Interviewer: The target is an IraD/Gp25-like domain-containing protein from Pseudomonadota, with this sequence: MVEDQEDIRQSLQILFSTAPGERVMRPDYGCDLNSIMFENLGEDLLADIERKITESILRYETRVVLNSLQVTQSPGTPSQLVVSVSYRVRGSDMTGKLDALLDIGDGQGVGFL

The starting nanobody, numbered sequentially along its chain, is: QVQLQESGGGLVQAGGSLRLSCTTSGLTSYIKRVSWFRQAPGEEREFVGAIERSTGYADYADSVKGRFTISRDNAKNTFYLQMNSLKTEDTAVYYCAAIARDPYNRYTLLFYWGQGTQVTVSS

This is the structural model for those sequences.
Amino acid sequence: MVEDQEDIRQSLQILFSTAPGERVMRPDYGCDLNSIMFENLGEDLLADIERKITESILRYETRVVLNSLQVTQSPGTPSQLVVSVSYRVRGSDMTGKLDALLDIGDGQGVGFL
Amino acid sequence: QVQLQESGGGLVQAGGSLRLSCTTSGLTSYIKRVSWFRQAPGEEREFVGAIERSTGYADYADSVKGRFTISRDNAKNTFYLQMNSLKTEDTAVYYCAAIARDPYNRYTLLFYWGQGTQVTVSS
């Protein structure tokens, strides 16, 4: 039970940190977060992030059901977004949360908090 | 905060048509988008299409484009999936999902899922 939650969390970390095309044997695996262009947080950016995350989870991590997605701009670092994904484990009341750090200004891609 | 209920599923012959309904209740004015998904046994859940509540703009997966139409009736808080020219490959449980804006945090989206309705297309 705890092992399943941690496995799911790690699976989501790998999914969000892998760009499509990085895996030779699975070229469509991943989440295309690196293509996001960002000047200011707005409805178009939120919608783009939501669609990419939803599509990746539906295809590659079927053990979870999304509950909420929140995007905040990091204080003092305007090129950096914190994307908070809350989910429920399918078939149970167990929930999880993953905070991804997107920094499009330095080319580092996706981190985790 | 938002509740979804699918209806209209059933058994239909290939080539036939079926209309699914997704009735929403609760804080429905905060719904931004309603999406349809489907899942066949042993397969991953697949995006079917979505409609923006405010504009009525809809987009579709390539596999259903031209055969399926999504519409809304704002007065009834209901969203429809019209499925035409059905194929046996369309057999699945169909789910509606709503993405709503949090009234207290403008950068938070809340996801709500229906329980699903079975569509079976026989040859």
């Amino acid at each position: 039970m705890v092992e399943d939650q941690e496995d799911i969390r790690q699976s989501l970390q790998i999914l969000f940190s892998t760009a499509p095309g990085e895996r030779v044997m699975r070229p469509d695996y991943g989440c295309d977060l690196n293509s996001i262009m960002f000047e200011n947080l707005g409805e178009d950016l939120l919608a783009d992030i939501e669609r990419k995350i939803t599509e990746s989870i539906l295809r590659y991590e079927t053990r979870v059901v999304l509950n909420s997605l929140q995007v905040t701009q990091s204080p003092g670092t305007p090129s950096q977004l914190v994307v908070s994904v809350s989910y429920r484990v399918r078939g149970s009341d167990m929930t999880g949360k993953l905070d991804a750090l997107l920094d499009i200004g330095d080319g580092q891609g996706v981190g985790f908090l | 905060q938002v509740q979804l209920q699918e209806s209209g599923g059933g058994l239909v012959q290939a080539g036939g048509s079926l209309r699914l309904s997704c009735t929403t209740s609760g804080l429905t004015s905060y719904i931004k988008r309603v999406s349809w998904f489907r899942q066949a046994p042993g397969e991953e859940r697949e995006f079917v299409g979505a409609i923006e509540r405010s504009t009525g703009y809809a987009d579709y997966a390539d596999s259903v484009k031209g055969r399926f139409t999504i519409s809304r009736d704002n007065a009834k808080n209901t969203f429809y999936l019209q499925m035409n020219s059905l194929k046996t490959e369309d057999t699945a449980v169909y789910y509606c999902a709503a993405i709503a804006r949090d009234p207290y945090n403008r950068y938070t989206l809340l996801f709500y899922w229906g329980q699903g309705t079975q569509v079976t297309v026989s040859s």

Designer: All structures and outcomes here are computed predictions, with no assay behind them.

Interviewer: What does Thr108Pro + Phe111Trp do in the binder's CDR3?

Designer: Thr108 hydrogen-bonds to target Gln70. Phe111 rests against the target's helical Glu50 and strand residues Leu66 to Leu69, with a backbone hydrogen bond to Asn67. The pair is disfavored by the calculation, and no reliable pose emerges. Proline may distort the pairing with that strand, or tryptophan may be too bulky.

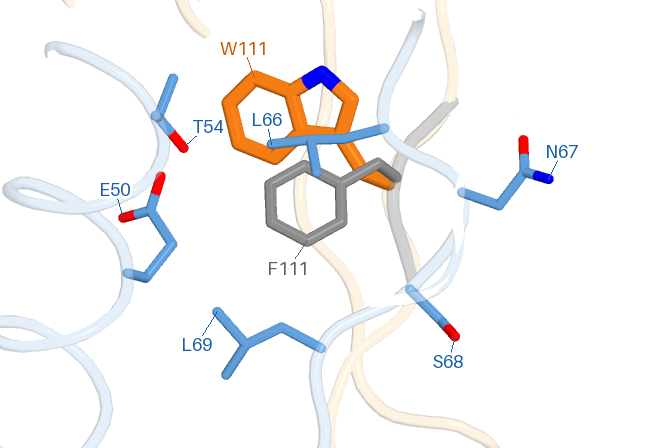
Phe111Trp is shown near target Glu50 and Leu66 to Leu69, with the old side chain gray, the new one orange and the target blue. Each close-up shows one of several predicted models, with close polar atoms joined by dashes; some don't hold up in repeat predictions, and the text doesn't count them.

Interviewer: And Tyr107Asp + Phe111Gly?

Designer: Tyr107 lies against target Leu41 and makes a backbone hydrogen bond with Val71, further along the strand Phe111 touches. This step is predicted to be damaging, leaving the pose uncertain. Removing both rings probably sacrifices too much nonpolar contact.

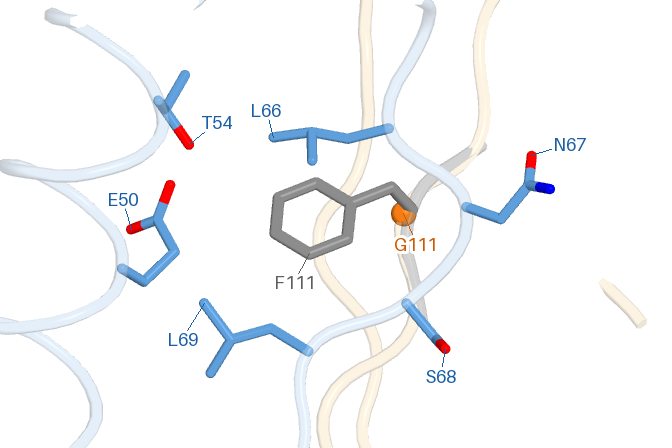
Phe111Gly is shown with target Glu50, Thr54 and Leu66 to Leu69.

Interviewer: What about Leu110Ser + Phe111Val?

Designer: Leu110, next to Phe111, only grazes target Asn67 and Ser68. The pair is predicted to be tolerated, without a gain worth keeping. Ser110 stays peripheral, while Val111 holds the backbone bond and meets target Leu58 and Leu66. The pose shifts: binder Arg33 swaps its salt bridge from target Glu50 to Glu55, and two other bridges disappear.

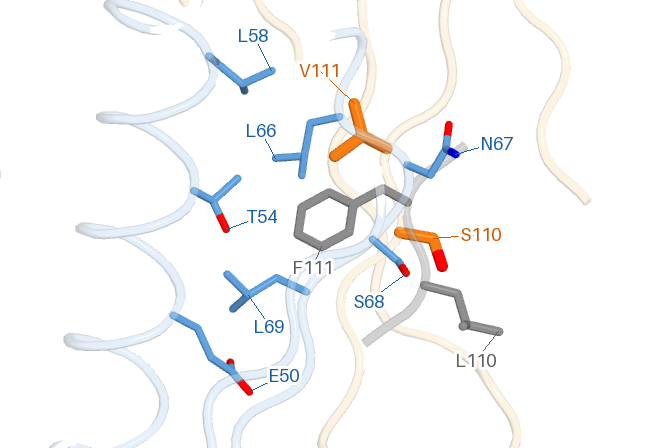
Leu110Ser + Phe111Val is shown with target Leu58 and Leu66 to Leu69.

Interviewer: How does Phe111Leu fare alone?

Designer: It replaces the ring between the target's helix and strand with a forked aliphatic chain. The modelled interaction gets weaker, with no dependable placement. Being hydrophobic is apparently not enough here.

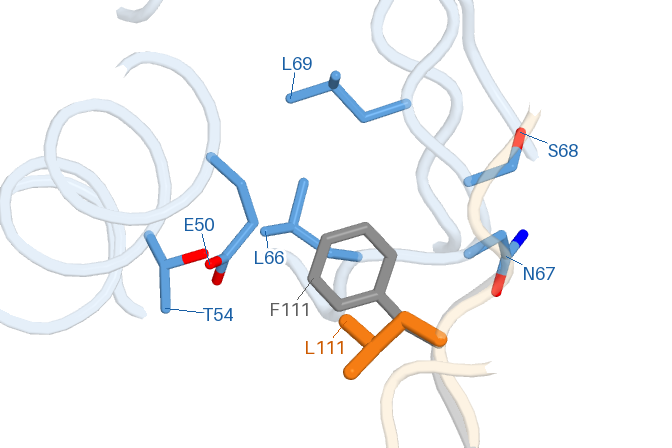
Phe111Leu is shown among target Glu50, Thr54 and Leu66 to Leu69.

Interviewer: What happens with Asn105Asp + Leu110Thr?

Designer: Both are marginal CDR3 contacts, Asn105 near target Gln70 and Leu110 near Asn67 and Ser68. The prediction is essentially unchanged, so the starting design stays. Asp105 gains a hydrogen bond to Gln70 and Thr110 remains at the fringe. An exposed hydrogen bond may add little, since water offers the same.

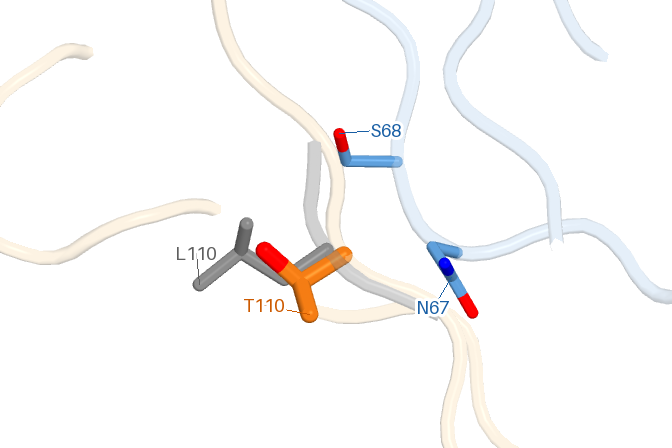
Leu110Thr is shown beside target Asn67 and Ser68.

Interviewer: And Arg33Lys + Leu110Ser?

Designer: Arg33, in CDR1, forms a salt bridge with target Glu50 and lies against Arg51, despite their like charges. Leu110 hardly makes contact. The step is expected to hurt, and the pose is unresolved. Ser110 appeared in a tolerated pair, so I suspect the loss of arginine's broad, flat head, though that change is not isolated.

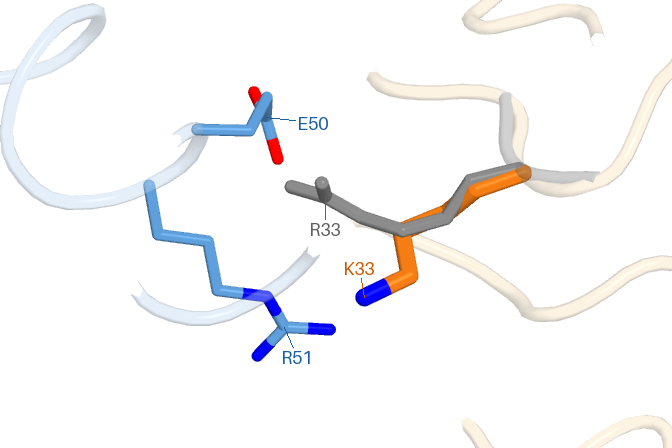
Arg33Lys is shown with target Glu50 and Arg51.

Interviewer: What does Phe111Thr give?

Designer: The ring against target Glu50 and the strand becomes a small, polar side chain. The calculation disfavors it and finds no convincing pose. Threonine is shaped like valine, but its hydroxyl may be poorly suited to sitting near target Leu66.

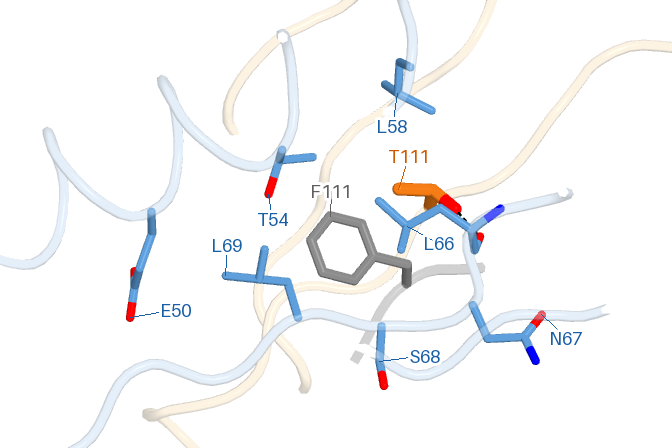
Phe111Thr is shown with target Thr54, Leu58 and Leu66 to Leu69.

Interviewer: How about Leu109Val?

Designer: Leu109, in CDR3, touches target Leu46 and Glu50 and pairs its backbone with Leu69. The modelled interaction gets stronger, making this the best design so far. Val109 keeps the backbone bond and Glu50 contact, and packs against Leu69 instead of Leu46. Branching at the beta carbon favors an extended backbone, which may steady the pairing. Binder Arg106 also replaces Lys32 as the partner of target Glu43.

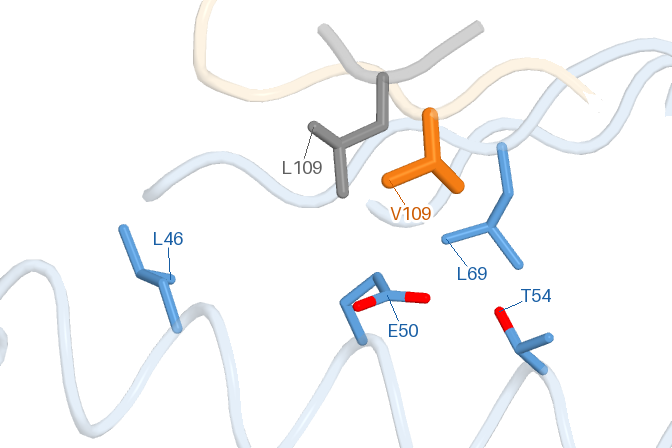
Leu109Val is shown with target Leu46, Glu50, Thr54 and Leu69.

Interviewer: On that background, what does Tyr107Phe + Phe111Leu do?

Designer: Tyr107 now touches target Leu46 and Thr72, and Phe111 sits against Thr54 and the strand. The pair is predicted to be highly damaging, with no trustworthy pose. Leu111 was already disfavored alone, making it the likelier cause.

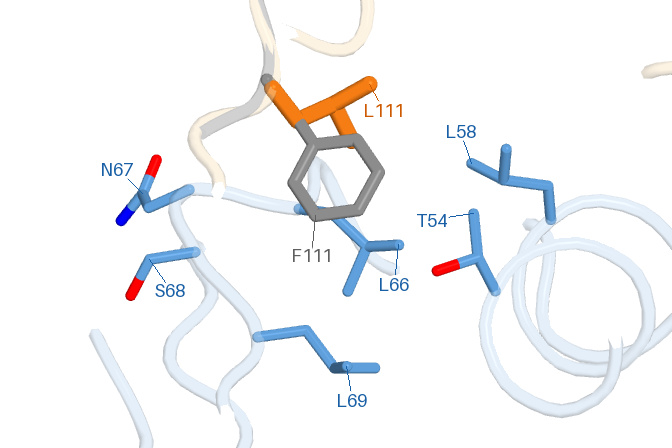
Phe111Leu is shown with target Thr54, Leu58 and Leu66 to Leu69.

Interviewer: And Phe111Met?

Designer: A flexible chain replaces the ring between target Thr54 and Leu66. The modelled interaction gets much weaker, and the binder has no clear placement. Methionine may be too mobile to hold this segment in place.

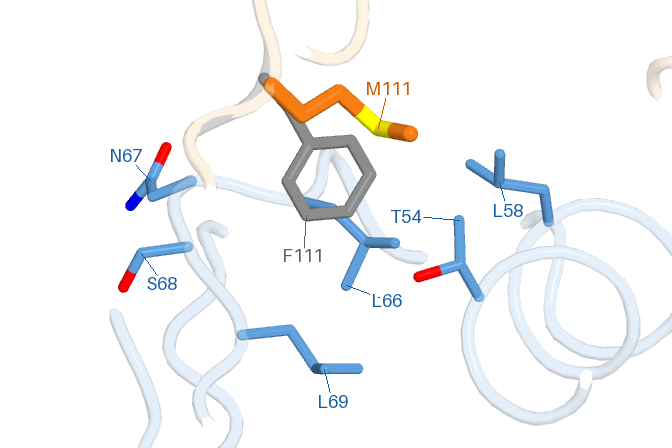
Phe111Met is shown near target Thr54, Leu58 and Leu66 to Leu69.

Interviewer: What comes of Ile99Val + Tyr107Ser?

Designer: Ile99, in CDR3, only brushes target Glu50. Tyr107 contacts Leu46 and Thr72 and bonds to Val71's backbone. The calculation favors this pair, which joins Val109 in the best design so far. Val99 lightly touches Glu50 and Thr54, while Ser107 keeps the backbone bond and adds a hydrogen bond to Gln70. A small polar group may suit this end of the strand, but this step cannot divide the credit.

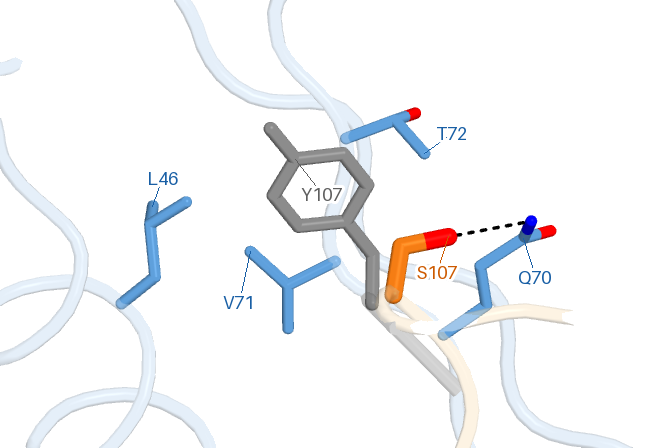
Tyr107Ser is shown with target Leu46, Gln70, Val71 and Thr72.

Interviewer: What about Phe111Arg?

Designer: Phe111 still lies against target Thr54 and Leu66 to Leu69. Arginine is expected to hurt badly, and no credible pose results. Burying a charge beside those leucines is probably costly.

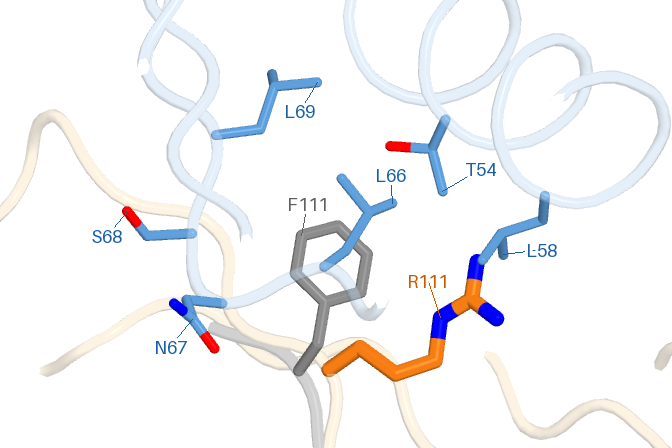
Phe111Arg is shown among target Thr54, Leu58 and Leu66 to Leu69.

Interviewer: And Phe111Pro?

Designer: This alters both the side chain and the backbone that bonds to target Asn67. It is strongly disfavored by the calculation, with the pose left in doubt. Proline lacks an amide hydrogen and restricts the backbone, so it likely disrupts strand pairing.

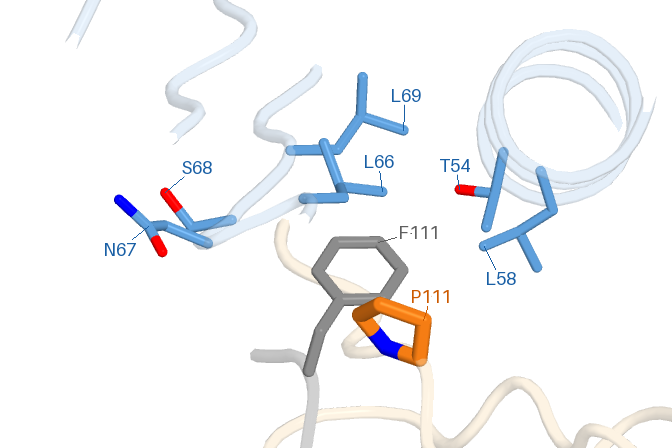
Phe111Pro is shown beside target Thr54 and Leu66 to Leu69.

Interviewer: What does the reversion Ser107Tyr do?

Designer: Ser107 hydrogen-bonds to target Gln70 and to Val71's backbone. With tyrosine back, the modelled interaction gets weaker. The ring reaches target Leu41 and the backbone bond survives, but the Gln70 bond goes, as does one between binder Glu44 and target Thr62. Because Val99 is unchanged, this shows serine itself contributes to the prediction, and it stays.

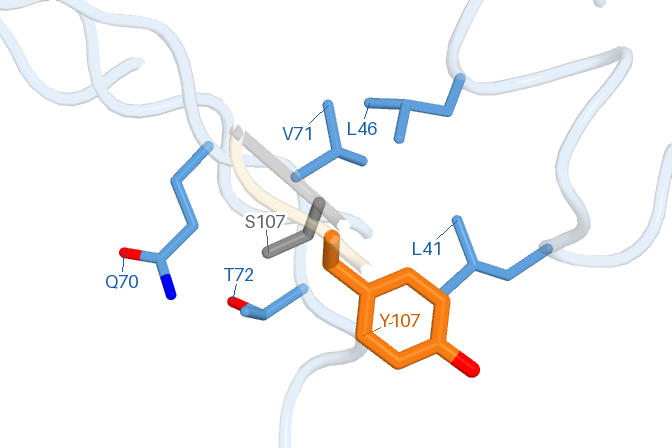
Ser107Tyr is shown with target Leu41, Leu46 and Gln70 to Thr72.

Interviewer: How does Phe111Met fare with Val99 and Ser107 present?

Designer: The ring it replaces still touches target Thr54 and the strand. The change is again predicted to be very damaging, without a settled pose. Methionine's flexibility seems a liability on both backgrounds.

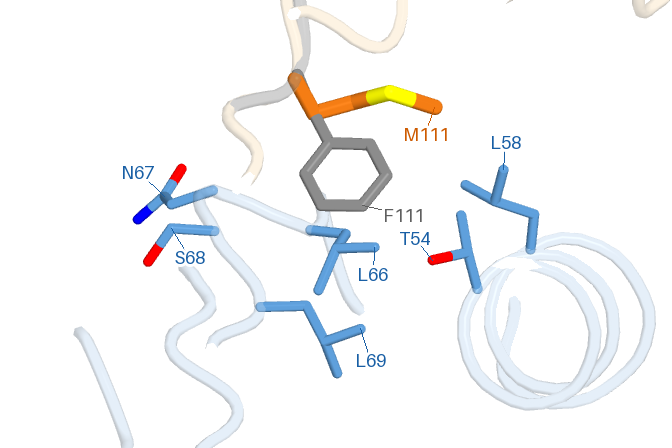
Phe111Met is shown with target Thr54, Leu58 and Leu66 to Leu69.

Interviewer: What about Lys32Val, in CDR1?

Designer: Lys32 now forms a salt bridge with target Glu50. Valine is predicted to be tolerated, with no real gain, so lysine stays. Val32 makes no lasting contact with the target, suggesting that this bridge is dispensable.

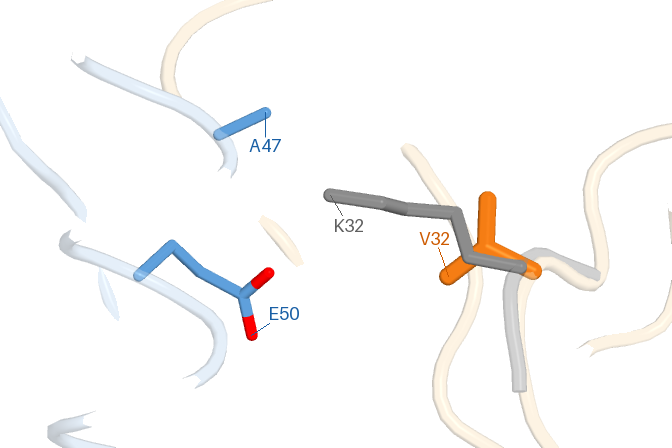
Lys32Val is shown near target Ala47 and Glu50.

Interviewer: And Lys32Asn?

Designer: It replaces the same partner of target Glu50 with a short amide. This is expected to hurt. Asn32 has no persistent target contact, but neither does Val32, so the contacts do not explain the difference.

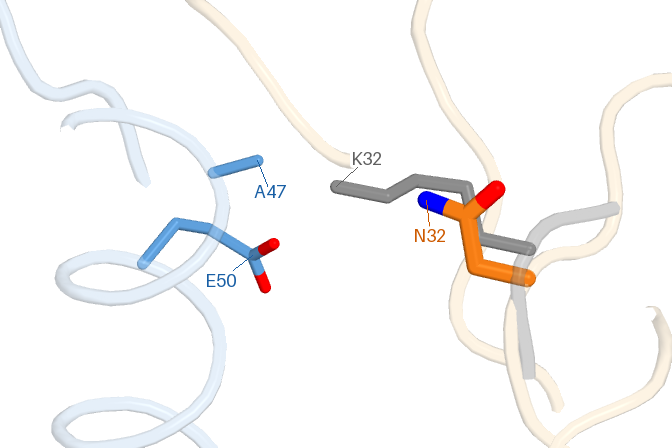
Lys32Asn is shown near target Ala47 and Glu50.

Interviewer: What does Glu52Arg do in CDR2?

Designer: Glu52 began in a salt bridge with target Arg51 but now scarcely reaches it. The calculation is indifferent to the charge reversal, and it is not carried forward. Arg52 lies against Arg51, where added contact may offset the repulsion.

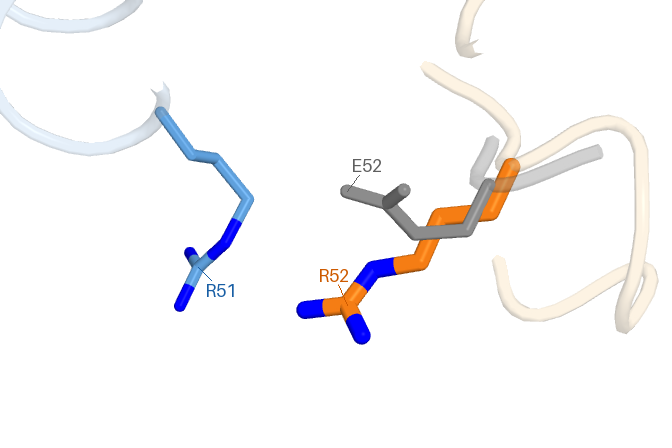
Glu52Arg is shown beside target Arg51.

Interviewer: And Phe111Ile?

Designer: Phe111 touches target Thr54 and Leu66 to Leu69, with its backbone bonded to Asn67. Isoleucine is predicted to be advantageous and is kept. It retains that bond and contacts Leu66, Asn67 and Ser68. Binder Val99 now packs against target Thr54, and Arg33 gains a salt bridge with Glu55. Isoleucine is nonpolar and beta-branched, like the tolerated valine, and may support the strand pairing better than leucine or methionine.

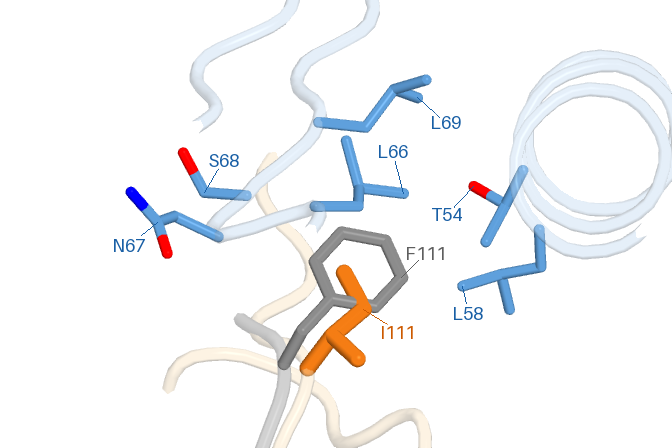
Phe111Ile is shown with target Thr54, Leu58 and Leu66 to Leu69.

Interviewer: Which design is best overall?

Designer: The one carrying Ile99Val + Tyr107Ser + Leu109Val + Phe111Ile. Its modelled interaction is much stronger than the start's, though confidence in the interface is moderate. Its sequence is: QVQLQESGGGLVQAGGSLRLSCTTSGLTSYIKRVSWFRQAPGEEREFVGAIERSTGYADYADSVKGRFTISRDNAKNTFYLQMNSLKTEDTAVYYCAAVARDPYNRSTVLIYWGQGTQVTVSS

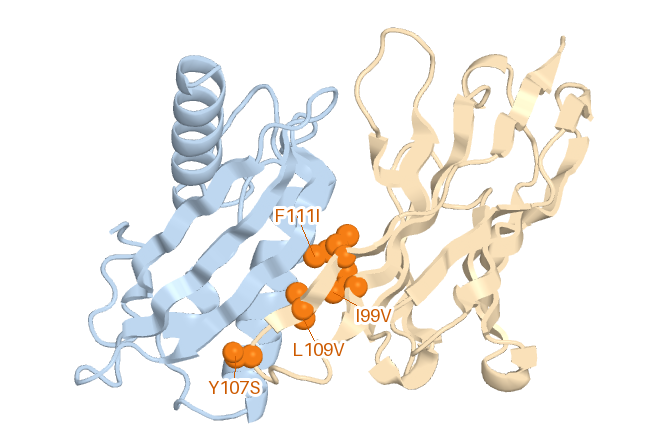
The final complex shows the target in pale blue and the binder in pale orange, with changed side chains as orange spheres.

Interviewer: What does this target want from a binder?

Designer: The predictions favor a CDR3 running along the target's strand, with binder positions 107, 109 and 111 making backbone bonds to Val71, Leu69 and Asn67. They favor serine over tyrosine at 107, bonding to target Gln70 alongside binder Thr108, and nonpolar, beta-branched residues at the other two: valine at 109 and isoleucine at 111.

On the neighboring helix, the favored design sets binder Arg33 against target Glu50 and Glu55, Val99 against Thr54, and framework Phe37 and Trp113 against Leu58, although those framework residues were never varied. Binder positions 52, 105 and 110 look more permissive.

Position 111 appears the most selective. Phenylalanine serves there, and valine is tolerated in one pair, but the predictions argue against leucine, methionine, threonine, arginine and proline. They also disfavor asparagine at 32 and, on paired changes only, tryptophan or glycine at 111, proline at 108 and lysine at 33.